# Nanobody substitutions against a cupin barrel protein

The target is a bacterial Cupin 2 conserved barrel domain protein.

Target sequence: MNGFAALLENGSIMSQGREISTADIEWTPAAFPGVQLKHLLKAVDTDGRFSIHLVRVRDGHEIGDHAHATQHELHQVIEGFGLCVLSDREIDYAPGSCAVMPQGARHRVVAQGGDLHLLATFVPALL

Starting nanobody, numbered sequentially along the chain: EVQLVESGGGLVQAGGSLRLSCVASGISISGHILAWYRQPPGNERDWVATIIGESIHYADSVKGRFTVSRDNAKNTLYLQMNSLEPEDTATYYCWDQNAVIWGQGTLVTVSS

Structure prediction before any mutation:
């Protein structure tokens, strides 16, 4: 079984009449240590309706507790294991886990036992 | 034209205080995820603090001494640094995660 994260990193995106290789999209730092983002679809791609980001949380690191005032956020775990704390409820993250972070709901995401990869979809677009 | 410009760095004695500013132009920082990083001489850039909405997070090494704030009307992110130690010597950078841009940095030197 290959990792779906690797397939997304070597895939393609069709947007605005252009095909873009995801291998050409750079990883950029998130505003938390050990967390990086690859911005797969941005507001410009969807008329602001949603954005999609590949998120990597390095082992032993976390996306710290926060809320998004204007977006619902969907997490889909594609590789690795971790814990999401959503409004004081703990959700075990494993490949195939899917969770909604409602607008305004506080959450944090911790990688456990290795790097965690997830897709984060924001409605409306985060950027 | 989009840029972040840090200021307020300088030479200060241990125990002293400095206030850094990061002024954005060409974009609004309102609603953005913002962070301070620092790069000690000869080392990699280290995370210092993050502000996202009403949530603020600090590296353990600066908790209780540093305070992040923002003023959306002035389009500015601040870092108040108190009780400075020689280990705080670094170039300090602001990072806007939404705009995917770094500032150019401001040097802070803390002498003993």

All structures and outcomes here are computed predictions, and none has been tested experimentally.

## S55R

Once S55R is in the sequence, affinity is predicted to be far lower. In the starting design, the binder's CDR2 residue Ser55 lies against target His66 and hydrogen-bonds to Arg106 and the Asp65 backbone. The mutant yields no reliable model of the complex. Arginine may be too long for this spot, and would bring a positive charge close to target Arg106.

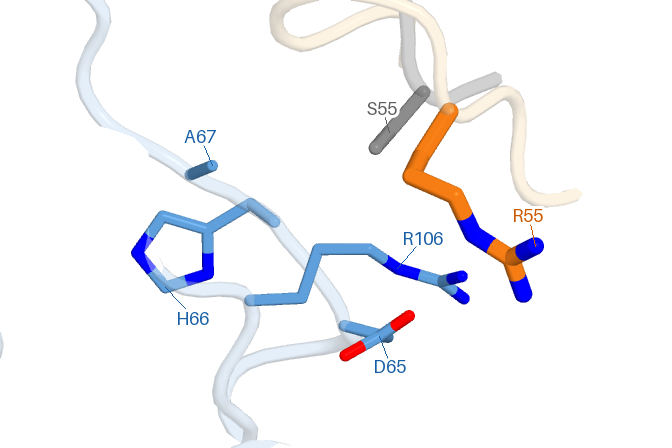
S55R near target Asp65, His66 and Arg106, with the old side chain in gray, the new one in orange and target residues in blue. Dashes in these pictures mark polar contacts in a single prediction; the description keeps to bonds found in a majority of the models.

## S55I and W95V

For S55I with W95V, the computed consequence is a large loss of binding. Isoleucine removes the binder's Ser55 hydroxyl, while valine removes the CDR3 ring of Trp95, which covers target Pro29 and Ala31 and hydrogen-bonds to the Pro29 backbone. No dependable complex emerges, and either substitution could be responsible.

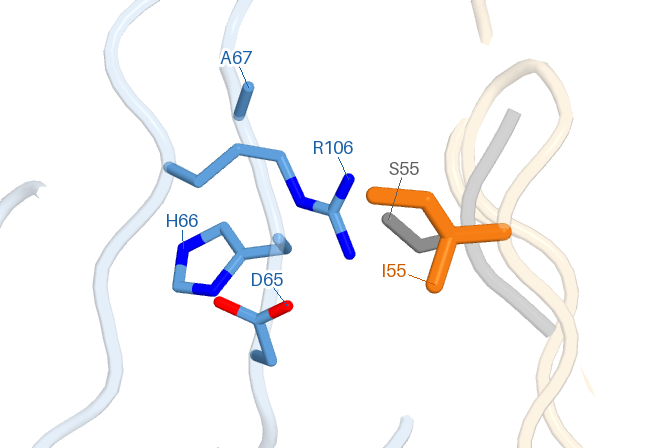
S55I beside target Asp65, His66 and Arg106.

## T50L

Variant T50L is predicted to be strongly affinity-lowering. The binder's Thr50, in CDR2, hydrogen-bonds to the backbone of target Ala31 and touches both Ala31 and Phe32. With leucine, the binder cannot be placed with confidence. A larger side chain without a hydroxyl probably suits this close approach to the target backbone poorly.

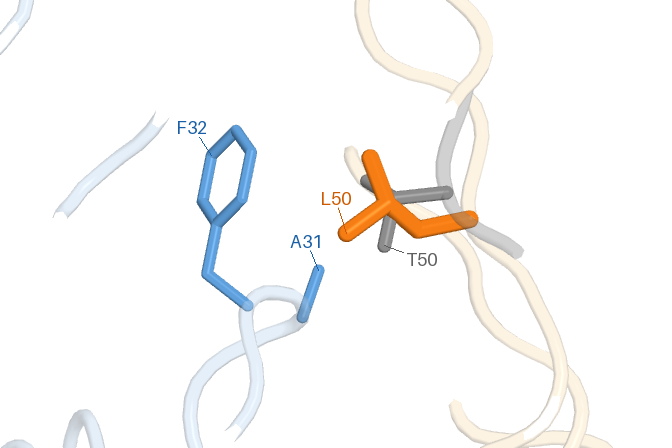
T50L beside target Ala31 and Phe32.

## L34I and Q97I

L34I with Q97I makes predicted binding weaker. In the binder's CDR1, Leu34 only grazes target Ala31, and Ile34 has no lasting contact. In CDR3, Gln97 rests on target Ala30 and Leu37 and hydrogen-bonds to the Ala31 backbone, whereas Ile97 touches Ala30 and Ala31 but loses Leu37 and the bond. Binder Ala35 and Val100 also lose their packing on target Ala31 and Thr28, respectively. Isoleucine's branch near the backbone may hamper its reach at 97, although the two substitutions are not separated.

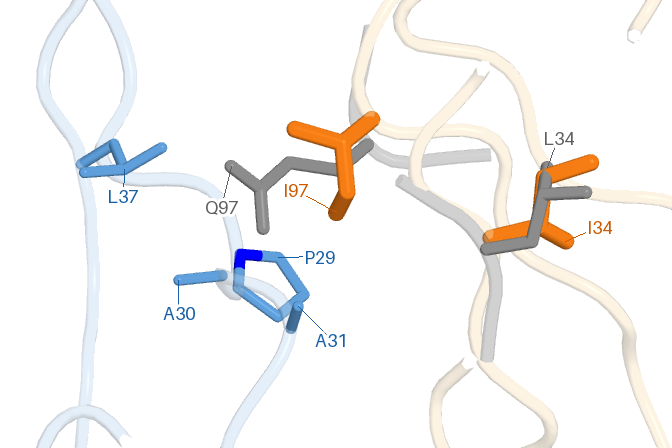
Q97I and L34I with target Pro29, Ala30, Ala31 and Leu37.

## L34Y and I52T

Once L34Y and I52T are in the sequence, predicted affinity is about the same. Binder Tyr34, like leucine, only skims target Ala31. In CDR2, Thr52 keeps isoleucine's contact with target His66 and adds a hydrogen bond to the Asp65 backbone. Binder Ile33 and Glu54 now also meet His66, and Glu54 bonds to the target's Ala67 backbone.

These gains appear to be offset, since binder Ser55 loses its bond to Arg106, and binder His57 loses its Gly64 contact and its bond to the Asp65 backbone. The starting design remains the running best.

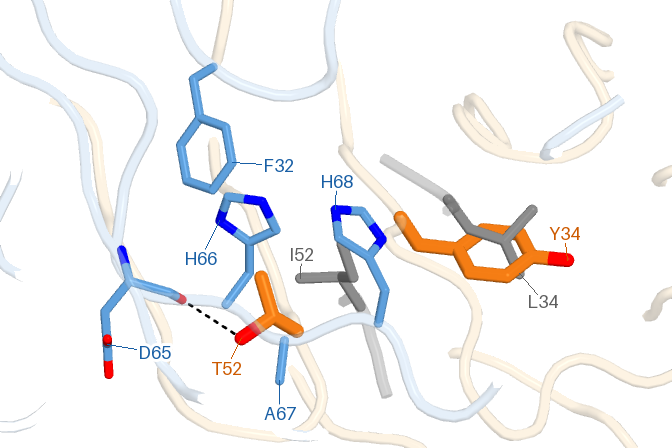
I52T and L34Y with target Phe32, Asp65, His66 and Ala67.

## H57Y

The modelled effect of H57Y on complex formation is a large loss. The binder's His57, in CDR2, fits against target Phe32, Gly64 and Asp65 and hydrogen-bonds to the Asp65 backbone. The tyrosine mutant has no credible bound model. Aromatic character alone seems insufficient, perhaps because the site depends on the size of the imidazole and the placement of its nitrogens.

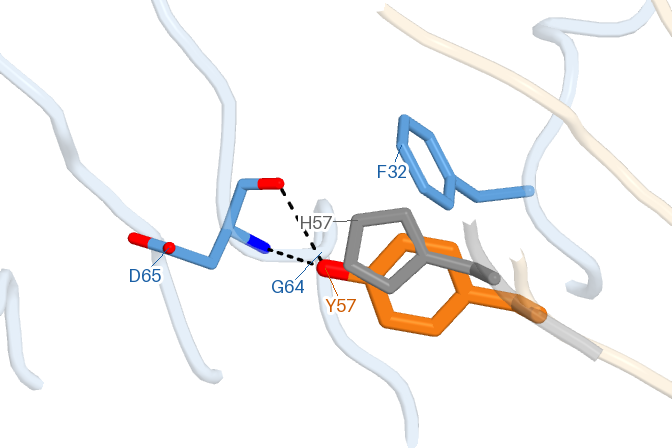
H57Y beside target Phe32, Gly64 and Asp65.

## I33S and T50I

The I33S and T50I mutant is computed to be strongly affinity-lowering, and its position on the target is unresolved. The binder's Ile33, in CDR1, has only marginal contact with target Ala31 and His68. At binder position 50, isoleucine keeps threonine's branching but lacks the hydroxyl that probably bonds to the Ala31 backbone. That resembles T50L, though Ser33 may contribute.

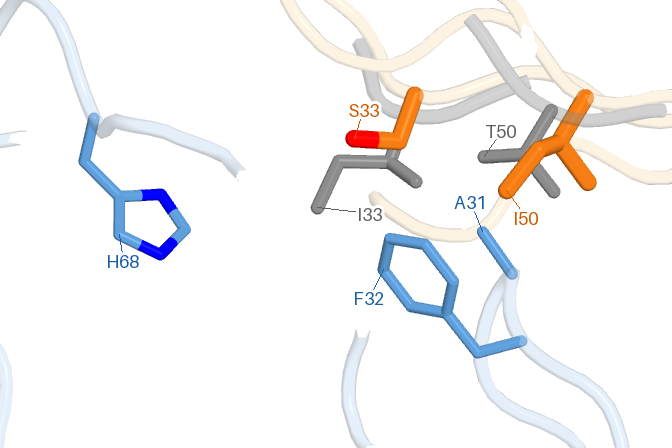
T50I and I33S with target Ala31, Phe32 and His68.

## I52L and N98S

I52L with N98S makes predicted binding much weaker. Before the change, binder Ile52 leans on target His66, and Asn98 in CDR3 brushes the target's terminal Leu126 and Leu127. Leucine moves the branch point at 52 and serine shortens 98, but with no trustworthy complex their effects cannot be told apart.

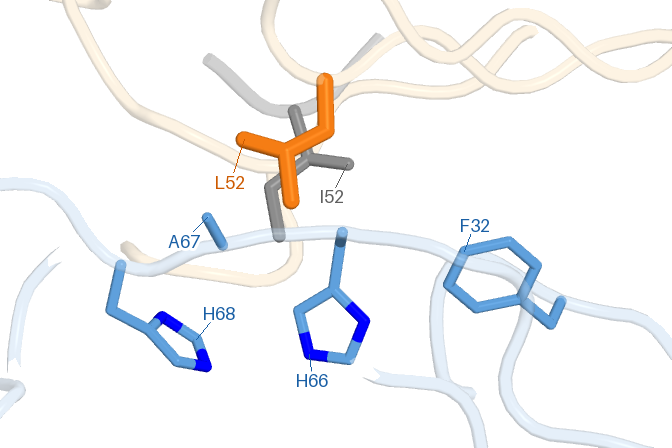
I52L among target Phe32, His66, Ala67 and His68.

## I52L and N98L

Once I52L and N98L are in the sequence, affinity is expected to be far lower. A leucine at binder position 98 could in principle pair with target Leu126 and Leu127, yet again no convincing complex forms in the model. Neither a small polar nor a hydrophobic residue at 98 works alongside Leu52.

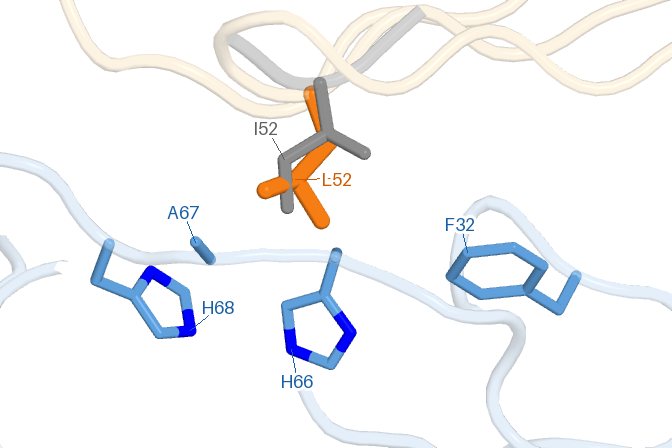
I52L with target His66 and the nearby Phe32, Ala67 and His68.

## T50V and N98D

T50V and N98D together bring a large predicted loss in complex formation, leaving no reliable bound structure. Valine has nearly the shape of the binder's Thr50, so the result is consistent with a need for the hydroxyl at the target's Ala31 backbone. However, Asp98 also puts a negative charge near the target's terminal leucines, so T50V cannot be blamed alone.

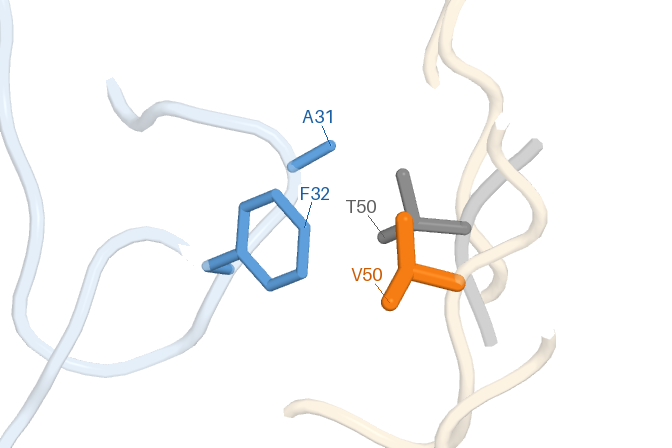
T50V next to target Ala31 and Phe32.

## I52L

Variant I52L is predicted to be affinity-lowering. Binder Leu52 touches target His66 just as isoleucine does, so the contacts do not explain the decline. Branching close to the backbone, shared by isoleucine and threonine, may suit this position better. The loss is smaller than in either double mutant containing Leu52, which suggests that N98S and N98L add a cost in that setting.

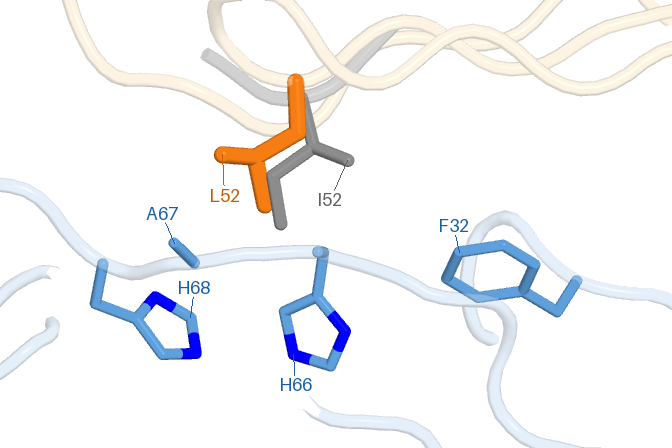
I52L shown against target Phe32, His66, Ala67 and His68.

## S55L and N98R

S55L with N98R makes modelled binding much weaker, and the binder has no well-defined placement. Leucine replaces the small, polar binder Ser55 beside target Asp65 and His66, while arginine brings length and charge toward target Leu126 and Leu127. Crowding at 55 would fit the arginine and isoleucine mutants there too, but the share of Arg98 is unknown.

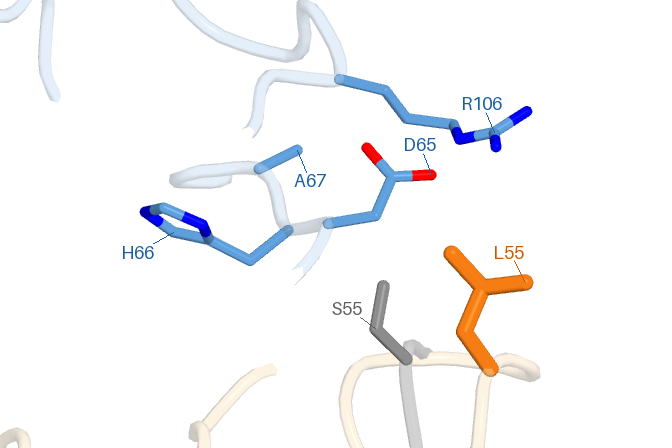
S55L beside target Asp65, His66 and Arg106.

## Q97L and N98Q

Once Q97L and N98Q are in the sequence, predicted affinity is higher. Binder Leu97 gives up glutamine's bond to the target's Ala31 backbone but, unlike Ile97, retains both Ala30 and Leu37, a nonpolar pair well matched to leucine. Binder Gln98, a methylene longer than asparagine, now settles against target Leu126 and Leu127 and hydrogen-bonds to the Leu126 backbone.

The gain comes even though binder Tyr37 loses its bond to the target's Ala30 backbone and binder Val100 loses its packing on Thr28. Neither substitution can be credited alone, and both are carried forward in the new running best.

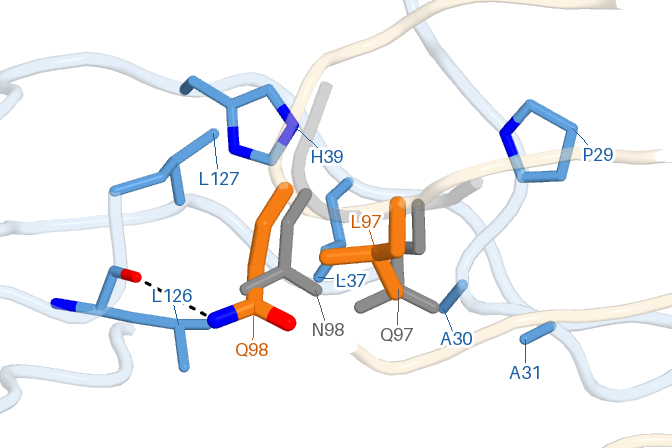
Q97L and N98Q with target Ala30, Leu37, Leu126 and Leu127.

## S30E

S30E makes essentially no difference to computed complex formation. Neither serine nor glutamate at this binder CDR1 position holds a contact with the target, which probably explains why the added charge is tolerated. The substitution is not kept.

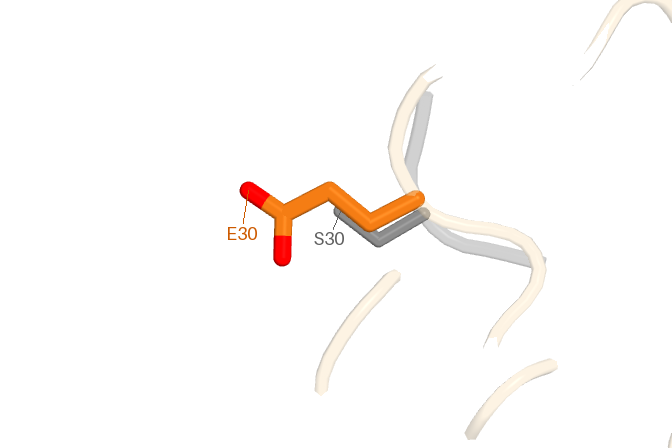
S30E, with no target residue close enough to be drawn.

## S55D and I56T

The S55D and I56T mutant is predicted to be strongly affinity-lowering. Binder Asp55 exchanges serine's bond to the target's Asp65 backbone for a salt bridge with Arg106, while binder position 56 stays out of steady contact. Binder Tyr37 regains its bond to the target's Ala30 backbone, and binder Ile52 gains Phe32.

In CDR3, however, Leu97 loses target Leu37 and Gln98 loses its bond to Leu126. The salt bridge may come at the price of a shifted fit, although an indirect effect of Thr56 is also possible.

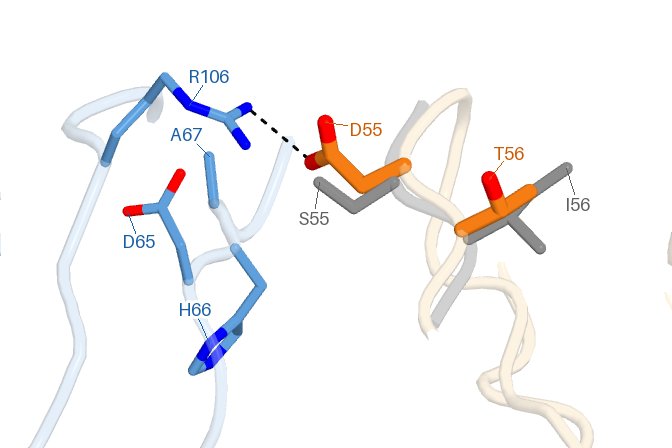
S55D and I56T with target Asp65, His66 and Arg106.

## H57T

H57T makes predicted binding much weaker than that of the running best, with no dependable model of the complex. Threonine can form hydrogen bonds but is probably too short to span target Phe32, Gly64 and Asp65 as the binder's His57 does. Together with H57Y, this points to a specific fit for histidine.

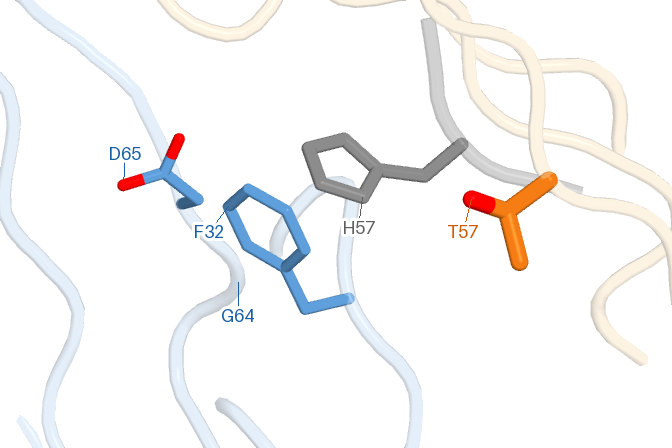
H57T next to target Phe32, Gly64 and Asp65.

## V100T

Once V100T is in the sequence, affinity is predicted to be higher. Both valine and threonine at this binder CDR3 position make only glancing contact with target Thr28, His39 and Leu127, and binder Gln98 loses its bond to the Leu126 backbone. The contacts therefore do not account for the gain, though a hydroxyl may suit a partly exposed rim better than a methyl. V100T joins the running best.

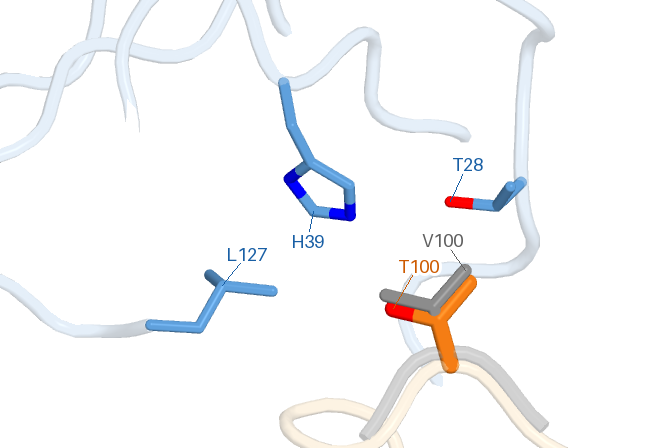
V100T near target Thr28, His39 and Leu127.

## G31H and G53D

For G31H with G53D, the computed consequence is a gain in binding. Neither binder glycine has a lasting target contact. In their place, His31 in CDR1 lies against target Thr70, and Asp53 in CDR2 hydrogen-bonds to the target's Ala69 backbone. Binder Ile52 gains Phe32, while binder Ser55 loses its bond to the Asp65 backbone. The new side chains plausibly help by extending the interface along this target loop, though their separate contributions are unknown. Both are carried forward.

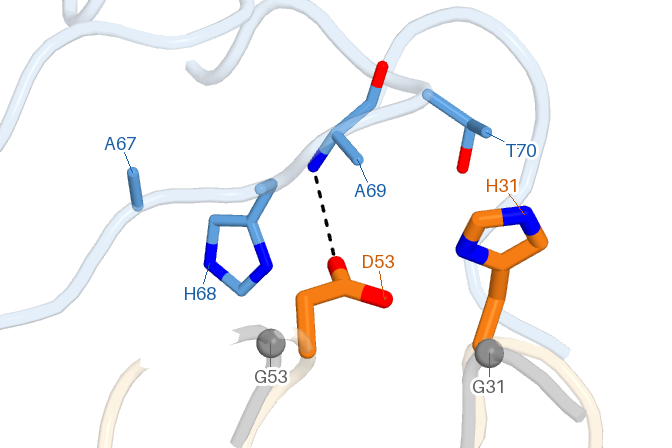
G53D and G31H with target Ala67, His68, Ala69 and Thr70.

## The design with G31H, G53D, Q97L, N98Q and V100T

This combination is the best overall, with a confidently modelled interface and far better predicted binding than the starting design.

Final sequence: EVQLVESGGGLVQAGGSLRLSCVASGISISHHILAWYRQPPGNERDWVATIIDESIHYADSVKGRFTVSRDNAKNTLYLQMNSLEPEDTATYYCWDLQATIWGQGTLVTVSS

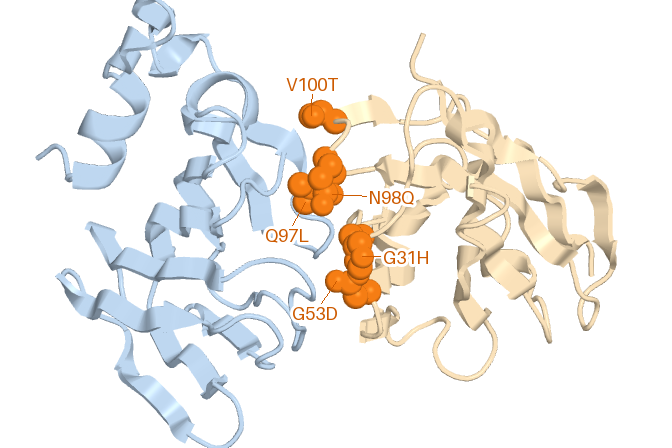
The whole final complex, with the target in pale blue, the binder in pale orange and side chains that differ from the start as orange spheres.

## What the predictions favor

The predictions favor a binder that closely follows the target's Thr28–Pro33 and Gly64–Thr70 segments, combining nonpolar packing with hydrogen bonds to the backbone. On the first segment, binder Trp95 and Trp102 cover Pro29, Trp47 covers Pro33, and Ala35 and Thr50 meet Ala31. Position 50 appears to need a small side chain with a hydroxyl. On the second, the models favor histidine at binder position 57, serine at 55, and isoleucine or possibly threonine at 52.

The predicted gains lie around this core. They come from binder Leu97 on target Ala30 and Leu37 paired with Gln98 on the terminal leucines, from Thr100 at the rim, and from His31 paired with Asp53 at target Thr70 and Ala69.

The predictions argue against purely hydrocarbon side chains at binder position 50, bulk or charge at 55, leucine at 52, and tyrosine or threonine at 57, although some of this evidence comes from double mutants. A new salt bridge or hydrogen bond does not ensure better predicted binding when contacts are lost elsewhere.